Q: The target is a family 2 glycosyl transferase from Streptococcus pneumoniae.

Target sequence: MSELISVVVPIYNTGKYLVECVEHILKQTYQNIEIILVDDGSTDNSGEICDAFMMQDNRVRVLHQENKGGQHKLKIWGLV

Starting minibinder: QLRRDARDGGIEVYIYVPRGSSLRDVALAARLFVDGALGLSPSQRERVARVFDNIPYAGNARELLDTLLRRLRSILSDDQYERFREAAERLL

Predicted structure:
């Protein structure tokens, strides 16, 4: 069986681009993926968009975190 | 695994593929990156889909990724292509 492919998408005030990106990833027919949306303290509606995708598709997980200039969030998925 | 920053204000995407993954999994990872991270136009998306739908699954991962790089070169912009080439090197 196929291995799990993990897709990590860091988000900070990128709501316009986020929808197109995630929709095209989810449209793929391959089912064994996880999508981790890391909302780095967005001040626009990006965080709400992340939550909406999580409600629509159980392959989507959301992590909301405080914005610290990007370094902290990169360490998180650089270790995974 | 190296992060990728969007050069044109697009979106960063990082993809993890386990070691020992099949050629089909490597191709899927490449497709997810190309479809998600490069900001393709509608015509690029159609042409890209045909490339991925017709991949010969023979040889090894290097040969597969080299085939994708060759076939996508005329479809992707120079910036899109370089971003994909860098991502493909990390999958090897």
């Amino acid at each position: 069986m196929s291995e799990l492919i993990s897709v990590v998408v860091p988000i900070y005030n990128t709501g316009k681009y986020l929808v197109e990106c995630v929709e095209h990833i989810l449209k793929q027919t391959y089912q064994n993926i996880e999508i981790i949306l890391v909302d780095d303290g967005s001040t626009d509606n990006s965080g709400e968009i992340c939550d909406a995708f999580m409600m629509q598709d159980n392959r989507v997980r959301v992590l909301h975190q405080e914005n610290k200039g990007g370094q902290h969030k990169l360490k998180i998925w650089g270790l995974v | 695994q190296l992060r990728r920053d969007a050069r044109d204000g697009g979106i960063e995407v990082y993809i993890y593929v386990p070691r020992g993954s099949s050629l089909r999994d490597v191709a899927l990872a490449a497709r997810l990156f190309v479809d998600g991270a490069l900001g393709l136009s509608p015509s690029q998306r159609e042409r890209v889909a045909r490339v991925f739908d017709n991949i010969p699954y023979a040889g090894n991962a290097r040969e597969l990724l080299d085939t994708l790089l060759r076939r996508l070169r005329s479809i992707l912009s120079d910036d899109q292509y370089e971003r994909f080439r860098e991502a493909a090197e990390r999958l090897l």

All structures and binding outcomes here are computed predictions, not measurements.

Would changing the binder's isoleucine 11 to tryptophan and tyrosine 16 to phenylalanine hurt its grip?

A: Yes, predicted binding weakens. Binder Ile11 nestles against target Val9, Tyr17, Leu18 and Cys21, while binder Tyr16 pairs backbones with target Ser6. The variant cannot be placed reliably. Tryptophan may be too bulky, but neither edit is isolated.

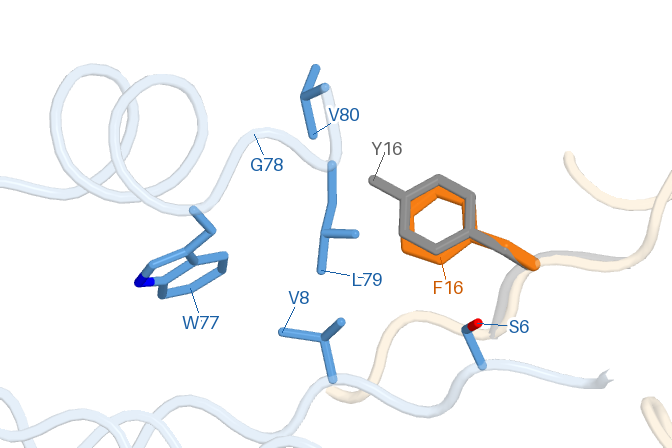
Tyrosine 16 to phenylalanine near target Ser6 and Val8, with the old side chain gray, the new orange and target residues blue. Each close-up shows one of several predicted models, with close polar atoms joined by dashes; the text counts only contacts that most of the models share.

Q: Do glutamate 12 to asparagine, tyrosine 14 to phenylalanine, isoleucine 15 to alanine and leucine 32 to tyrosine make a stronger partner than the start?

A: No, a far weaker one is predicted. Originally, these binder residues touch target Pro10, Val8, Val7, Ile25 and Gln28. With strand and helix altered together and no dependable arrangement afterward, the cause is unclear.

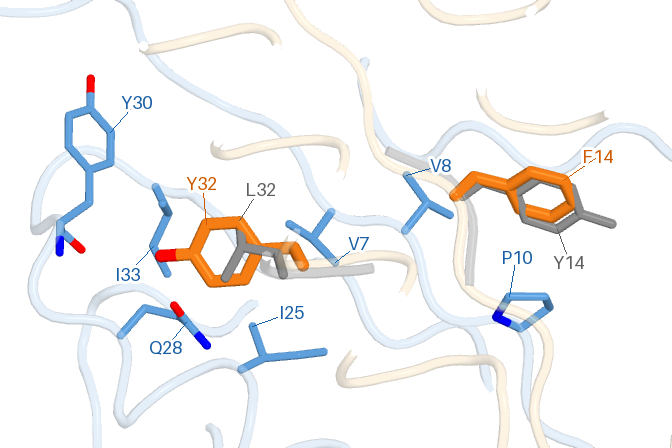
Leucine 32 to tyrosine and tyrosine 14 to phenylalanine, with target Val8, Pro10, Ile25 and Gln28.

Q: Does aspartate 25 to glutamine compromise recognition of the target?

A: Yes, modelled recognition suffers. This binder helix residue trades its hydrogen bond with target Tyr30 for one to target Glu3's backbone, and binder Arg3 leaves target Leu74. The longer side chain may overshoot the tyrosine.

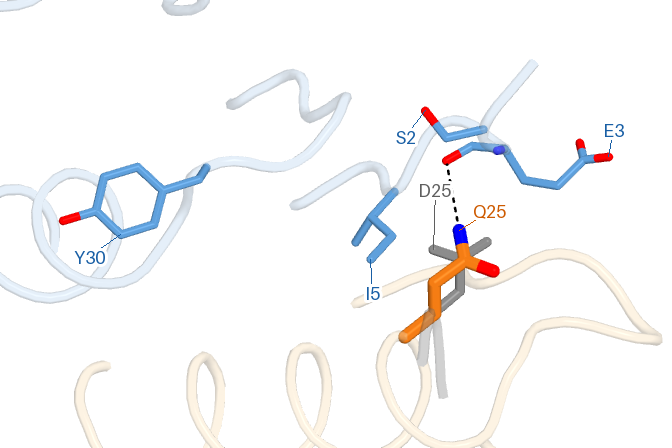
Aspartate 25 to glutamine, with target Glu3 and Tyr30.

Q: Is complex formation favored or disfavored by arginine 3 to histidine with isoleucine 11 to arginine?

A: Disfavored in the prediction, which leaves the binder's placement uncertain. Arginine puts a charge where the binder's loop meets a largely hydrophobic patch, probably a costly mismatch, though altering the contact with target Leu74 could contribute.

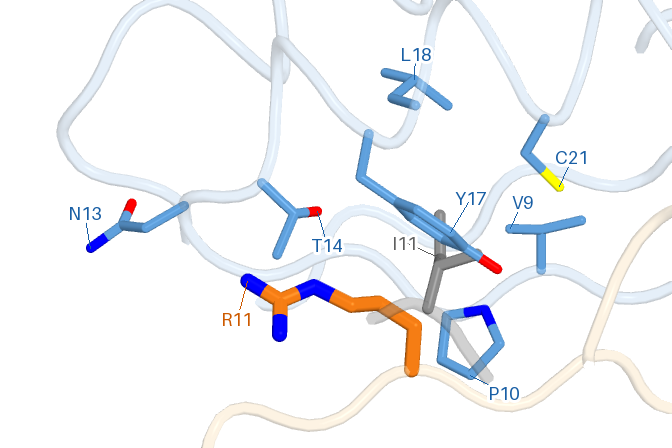
Isoleucine 11 to arginine, with target Val9, Tyr17, Leu18 and Cys21.

Q: Is isoleucine 15 to alanine alone a gain, a loss or neutral for binding?

A: A large predicted loss. Ile15, on the binder's strand, rests against target Val7, and the variant has no trustworthy fit. Alanine's lone methyl group is probably too small to maintain that packing.

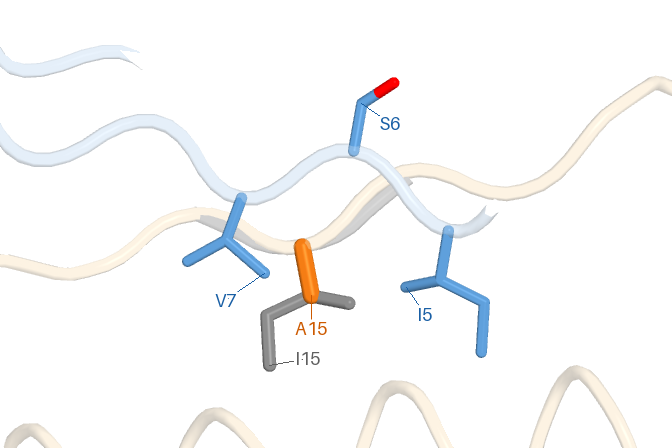
Isoleucine 15 to alanine, with target Ile5, Ser6 and Val7.

Q: Would isoleucine 11 to methionine, aspartate 25 to glutamate, leucine 28 to methionine and alanine 29 to valine hurt the binder's grip?

A: Yes, predicted binding falls sharply. Besides the loop edit, these reshape the binder helix facing target Ile5 and Tyr30. Crowding there is possible, but the new geometry is too uncertain to tell.

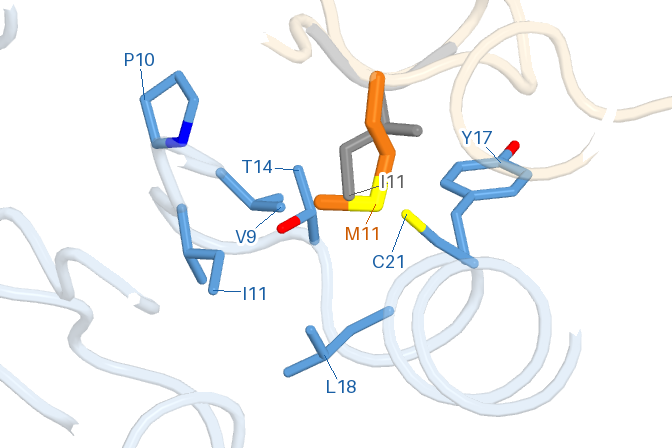
Isoleucine 11 to methionine, with target Val9, Tyr17, Leu18 and Cys21.

Q: Do isoleucine 11 to threonine and arginine 45 to aspartate give the target a stronger partner?

A: No, a weaker one is expected. Arg45, on the binder's third helix, forms a salt bridge with target Glu20 and a hydrogen bond with target His24. The new contacts are unresolved, but aspartate could repel that glutamate, and threonine offers less hydrophobic surface.

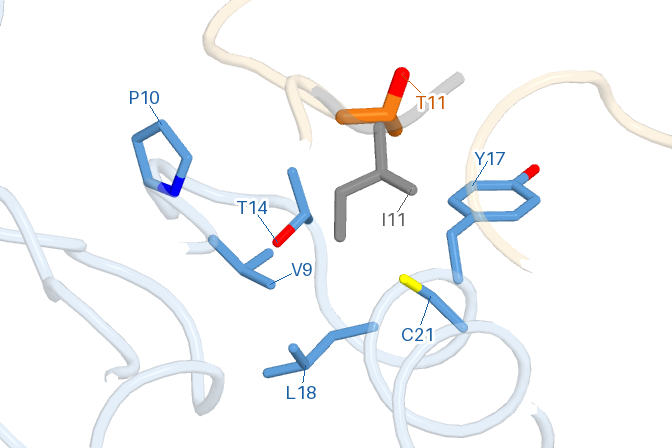
Isoleucine 11 to threonine, with target Val9, Tyr17 and Leu18.

Q: Does aspartate 35 to glutamate compromise recognition?

A: Yes, predicted recognition declines. Asp35, on the binder's second helix, hydrogen-bonds to target Gln28. Glutamate yields no convincing complex, suggesting that a longer acid fits poorly here.

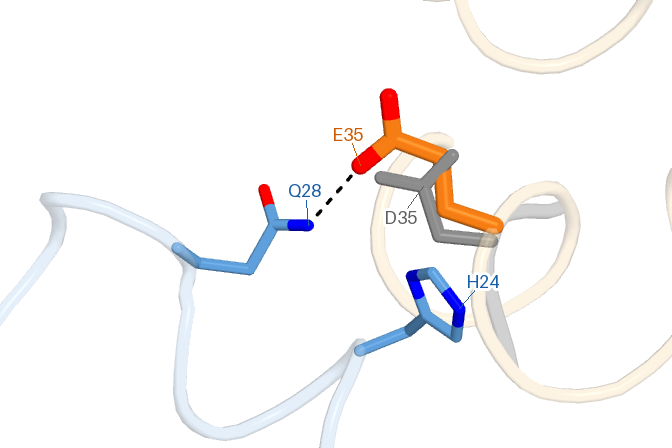
Aspartate 35 to glutamate, with target His24 and Gln28.

Q: Is complex formation favored or disfavored by aspartate 35 to alanine?

A: Favored, by prediction, so this becomes the current lead. Alanine gives up the hydrogen bond and sits against target His24 and Gln28. The binder shifts, its Leu32 reaching target Ile33 and its Arg3 leaving target Leu74. A small, uncharged side chain apparently lets the helix settle better.

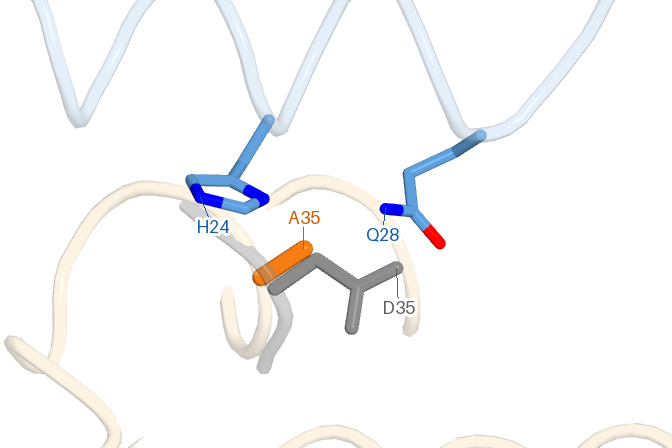
Aspartate 35 to alanine, with target His24 and Gln28.

Q: Gain, loss or neutral: proline 18 to isoleucine with alanine 87 to serine?

A: A large computed loss, with no clear docking position. Binder Pro18 touches target Glu3, whereas binder Ala87 has no consistent contact. Proline's rigidity may shape its loop, but the edits cannot be separated.

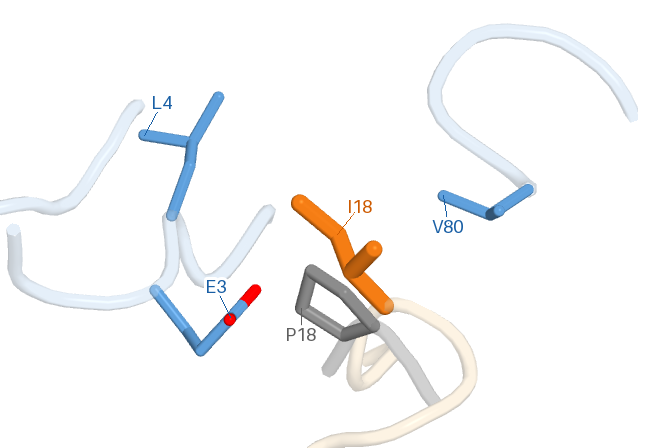
Proline 18 to isoleucine, with target Glu3, Leu4 and Val80.

Q: Would isoleucine 11 to methionine, glutamate 12 to asparagine, valine 17 to proline and leucine 28 to alanine hurt the grip?

A: No, predicted binding improves greatly, and all four join the current lead. The binder shifts, with its flexible Met11 against target Thr14, Tyr17, Leu18 and Cys21, and its Val13 taking over target Val9. Binder Asn12 still touches target Pro10, while binder Pro17 only grazes the surface. Target Tyr30 meets binder Ala28 and regains its hydrogen bond with binder Asp25. No single edit can take the credit.

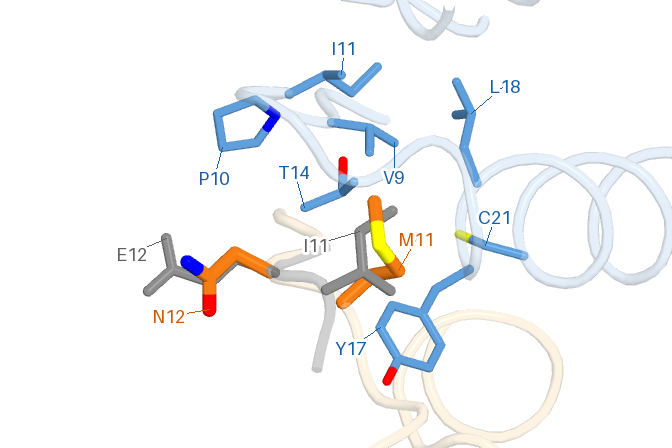
Isoleucine 11 to methionine and glutamate 12 to asparagine, with target Pro10, Thr14, Tyr17 and Leu18.

Q: Does isoleucine 15 to leucine make a stronger partner than the current lead?

A: No, a roughly equivalent one is predicted, so isoleucine stays. Both lie against target Val7, which seems to tolerate either hydrophobic shape.

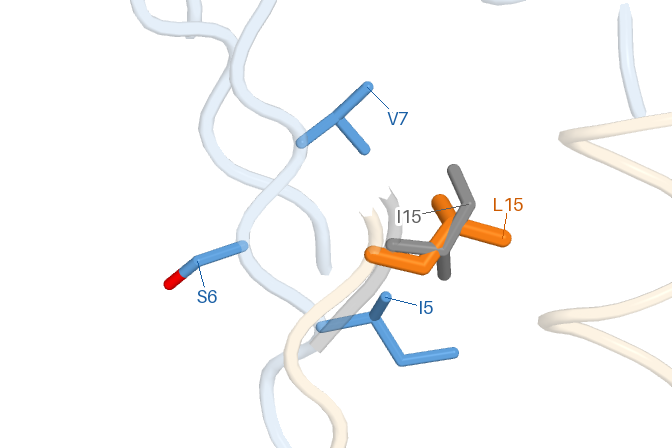
Isoleucine 15 to leucine, with target Ile5, Ser6 and Val7.

Q: Do methionine 11 to serine, tyrosine 14 to tryptophan, isoleucine 15 to tyrosine and aspartate 25 to asparagine compromise recognition?

A: Yes, severely in the prediction, and no reliable arrangement emerges. Serine may leave the patch around target Leu18 uncovered, while bigger rings could disturb the binder strand beside target Val7 and Val8.

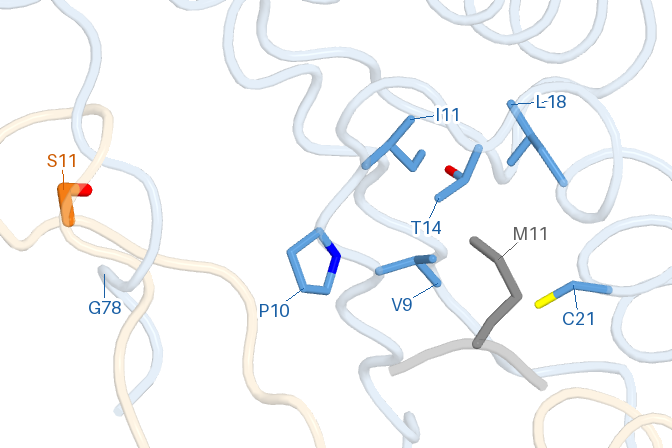
Methionine 11 to serine, overlaid on the earlier pose, with target Thr14, Leu18 and Cys21.

Q: Is complex formation favored or disfavored by proline 17 to alanine with arginine 45 to methionine?

A: Strongly disfavored, as modelled. Methionine still touches target His24 but loses that hydrogen bond and the salt bridge to target Glu20. The binder shifts, and its Val13 leaves target Val9. Removing proline may also loosen the loop.

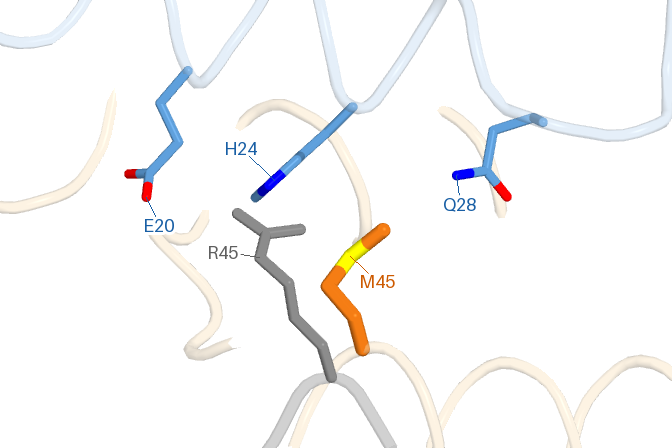
Arginine 45 to methionine, with target Glu20, His24 and Gln28.

Q: Is arginine 45 to asparagine a gain, a loss or neutral?

A: A predicted loss. Asparagine only brushes target His24 and cannot form the salt bridge. A new backbone hydrogen bond from binder Ala35 to that histidine does not compensate, suggesting that arginine's reach and charge matter.

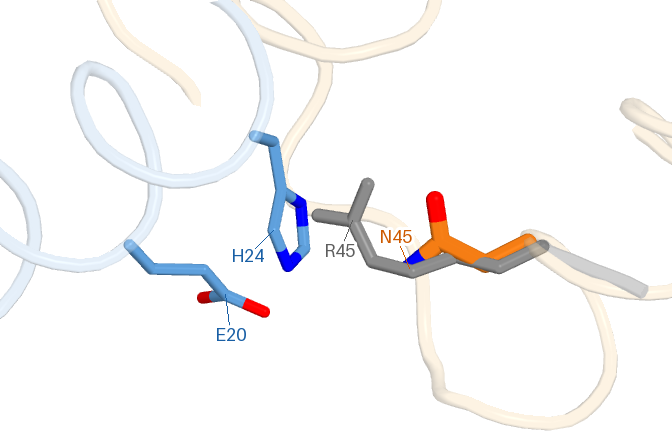
Arginine 45 to asparagine, with target Glu20 and His24.

Q: Would isoleucine 15 to valine with aspartate 25 to asparagine hurt the grip?

A: No, binding is expected to improve, and both enter the current lead. Valine keeps the contact with target Val7. Asparagine hydrogen-bonds to target Glu3 as well as Tyr30, and binder Ser21 also bonds to that glutamate. Removing a negative charge beside it plausibly helps, though neither edit is isolated.

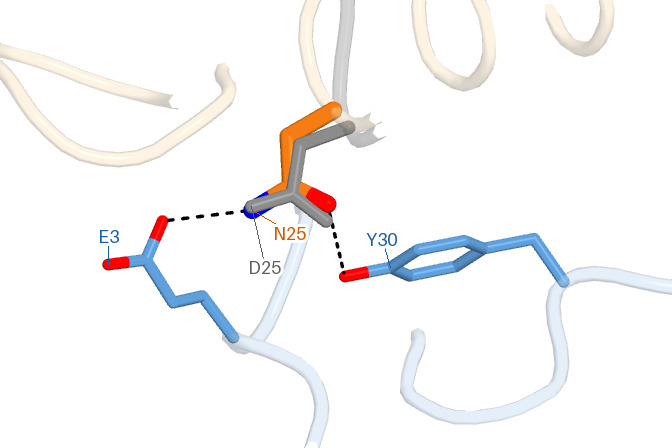
Aspartate 25 to asparagine, with target Glu3 and Tyr30.

Q: Do arginine 3 to leucine, methionine 11 to phenylalanine, valine 13 to methionine and leucine 32 to arginine make a stronger partner?

A: No, a much weaker one is predicted, with its placement in doubt. Binder Leu32 lies against target Ile5, Gln28 and Ile33, probably a poor setting for a charge. The bulkier loop residues might also crowd target Val9 and Leu18.

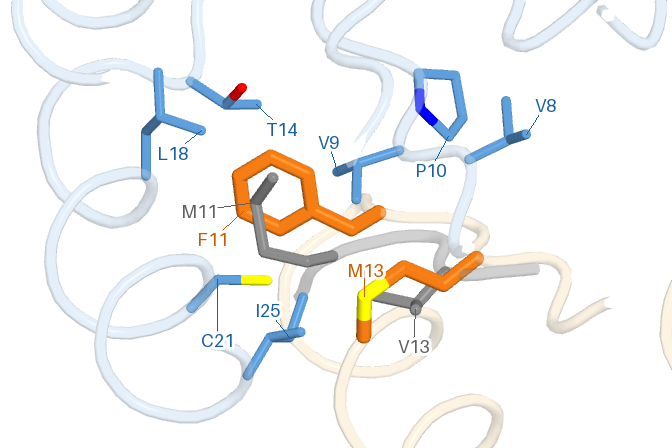
Methionine 11 to phenylalanine and valine 13 to methionine, with target Val9, Leu18 and Cys21.

Q: Do leucine 2 to tyrosine, arginine 3 to phenylalanine, arginine 31 to glutamate and arginine 45 to tyrosine compromise recognition?

A: Yes, computed recognition worsens. Binder position 31 loses its hydrogen bond to target Gln28. Binder Tyr45 bonds there instead and touches target His24 and Lys27, but the salt bridge is gone. The new aromatics at binder positions 2 and 3 hardly engage, so the lost polar contacts seem the likelier cause.

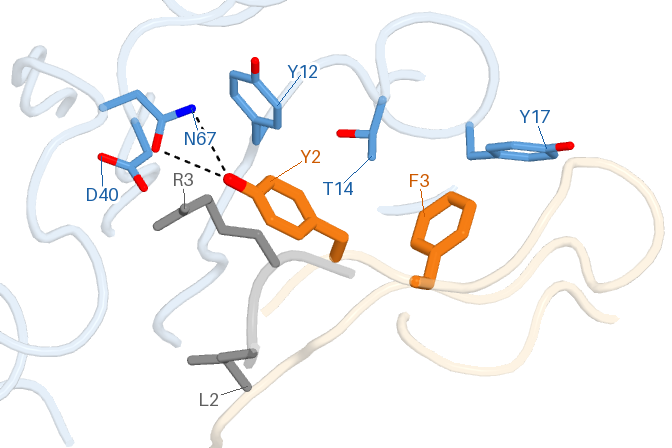
Arginine 3 to phenylalanine and leucine 2 to tyrosine, with the old binder overlaid on the new pose, near target Tyr17 and Asp40.

Q: Is complex formation favored or disfavored by leucine 2 to methionine with arginine 3 to glutamate?

A: Neither; predicted binding is about the same, and the current lead stays. These positions on the binder's first helix make little or no contact before or after, which probably explains why even a charge reversal is tolerated.

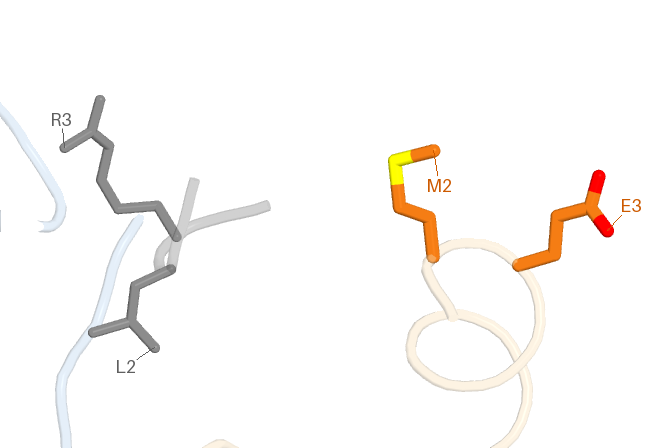
Leucine 2 to methionine and arginine 3 to glutamate, with the old binder overlaid on the new pose and no target residue close enough to draw.

Q: Which design is best overall?

A: The one carrying Met11, Asn12, Val15, Pro17, Asn25, Ala28 and Ala35. It is predicted to bind far better than the start, with a confidently modelled interface.

Final sequence: QLRRDARDGGMNVYVYPPRGSSLRNVAAAARLFVAGALGLSPSQRERVARVFDNIPYAGNARELLDTLLRRLRSILSDDQYERFREAAERLL

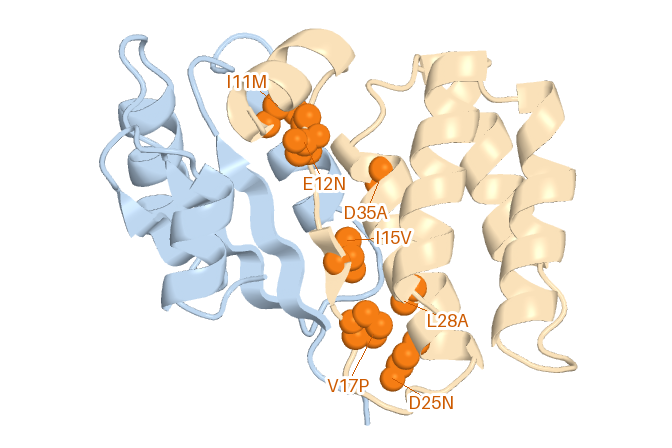
The final complex, with the target pale blue, the binder pale orange and side chains changed from the start as orange spheres.

Q: What does this target want from a binder?

A: The predictions favor a binder strand whose Tyr14 and Tyr16 pair backbones with target Val8 and Ser6, with valine, isoleucine or leucine between them covering target Val7. In the preceding loop, hydrophobic Met11 and Val13 cover the patch around target Leu18 and Val9.

On the binder's helices, they favor neutral, polar Asn25 beside target Glu3 and Tyr30, small residues at 28 and 35, hydrophobic Leu32, Arg31 bonding to target Gln28, and long, positive Arg45 reaching target Glu20 and His24. Of the retained edits, only alanine at 35 shows its benefit alone.

They argue against alanine at binder position 15, glutamine at 25, an acid at 35 and replacing Arg45. Aromatic or polar residues at 11 also look risky, though that evidence comes only from combined edits.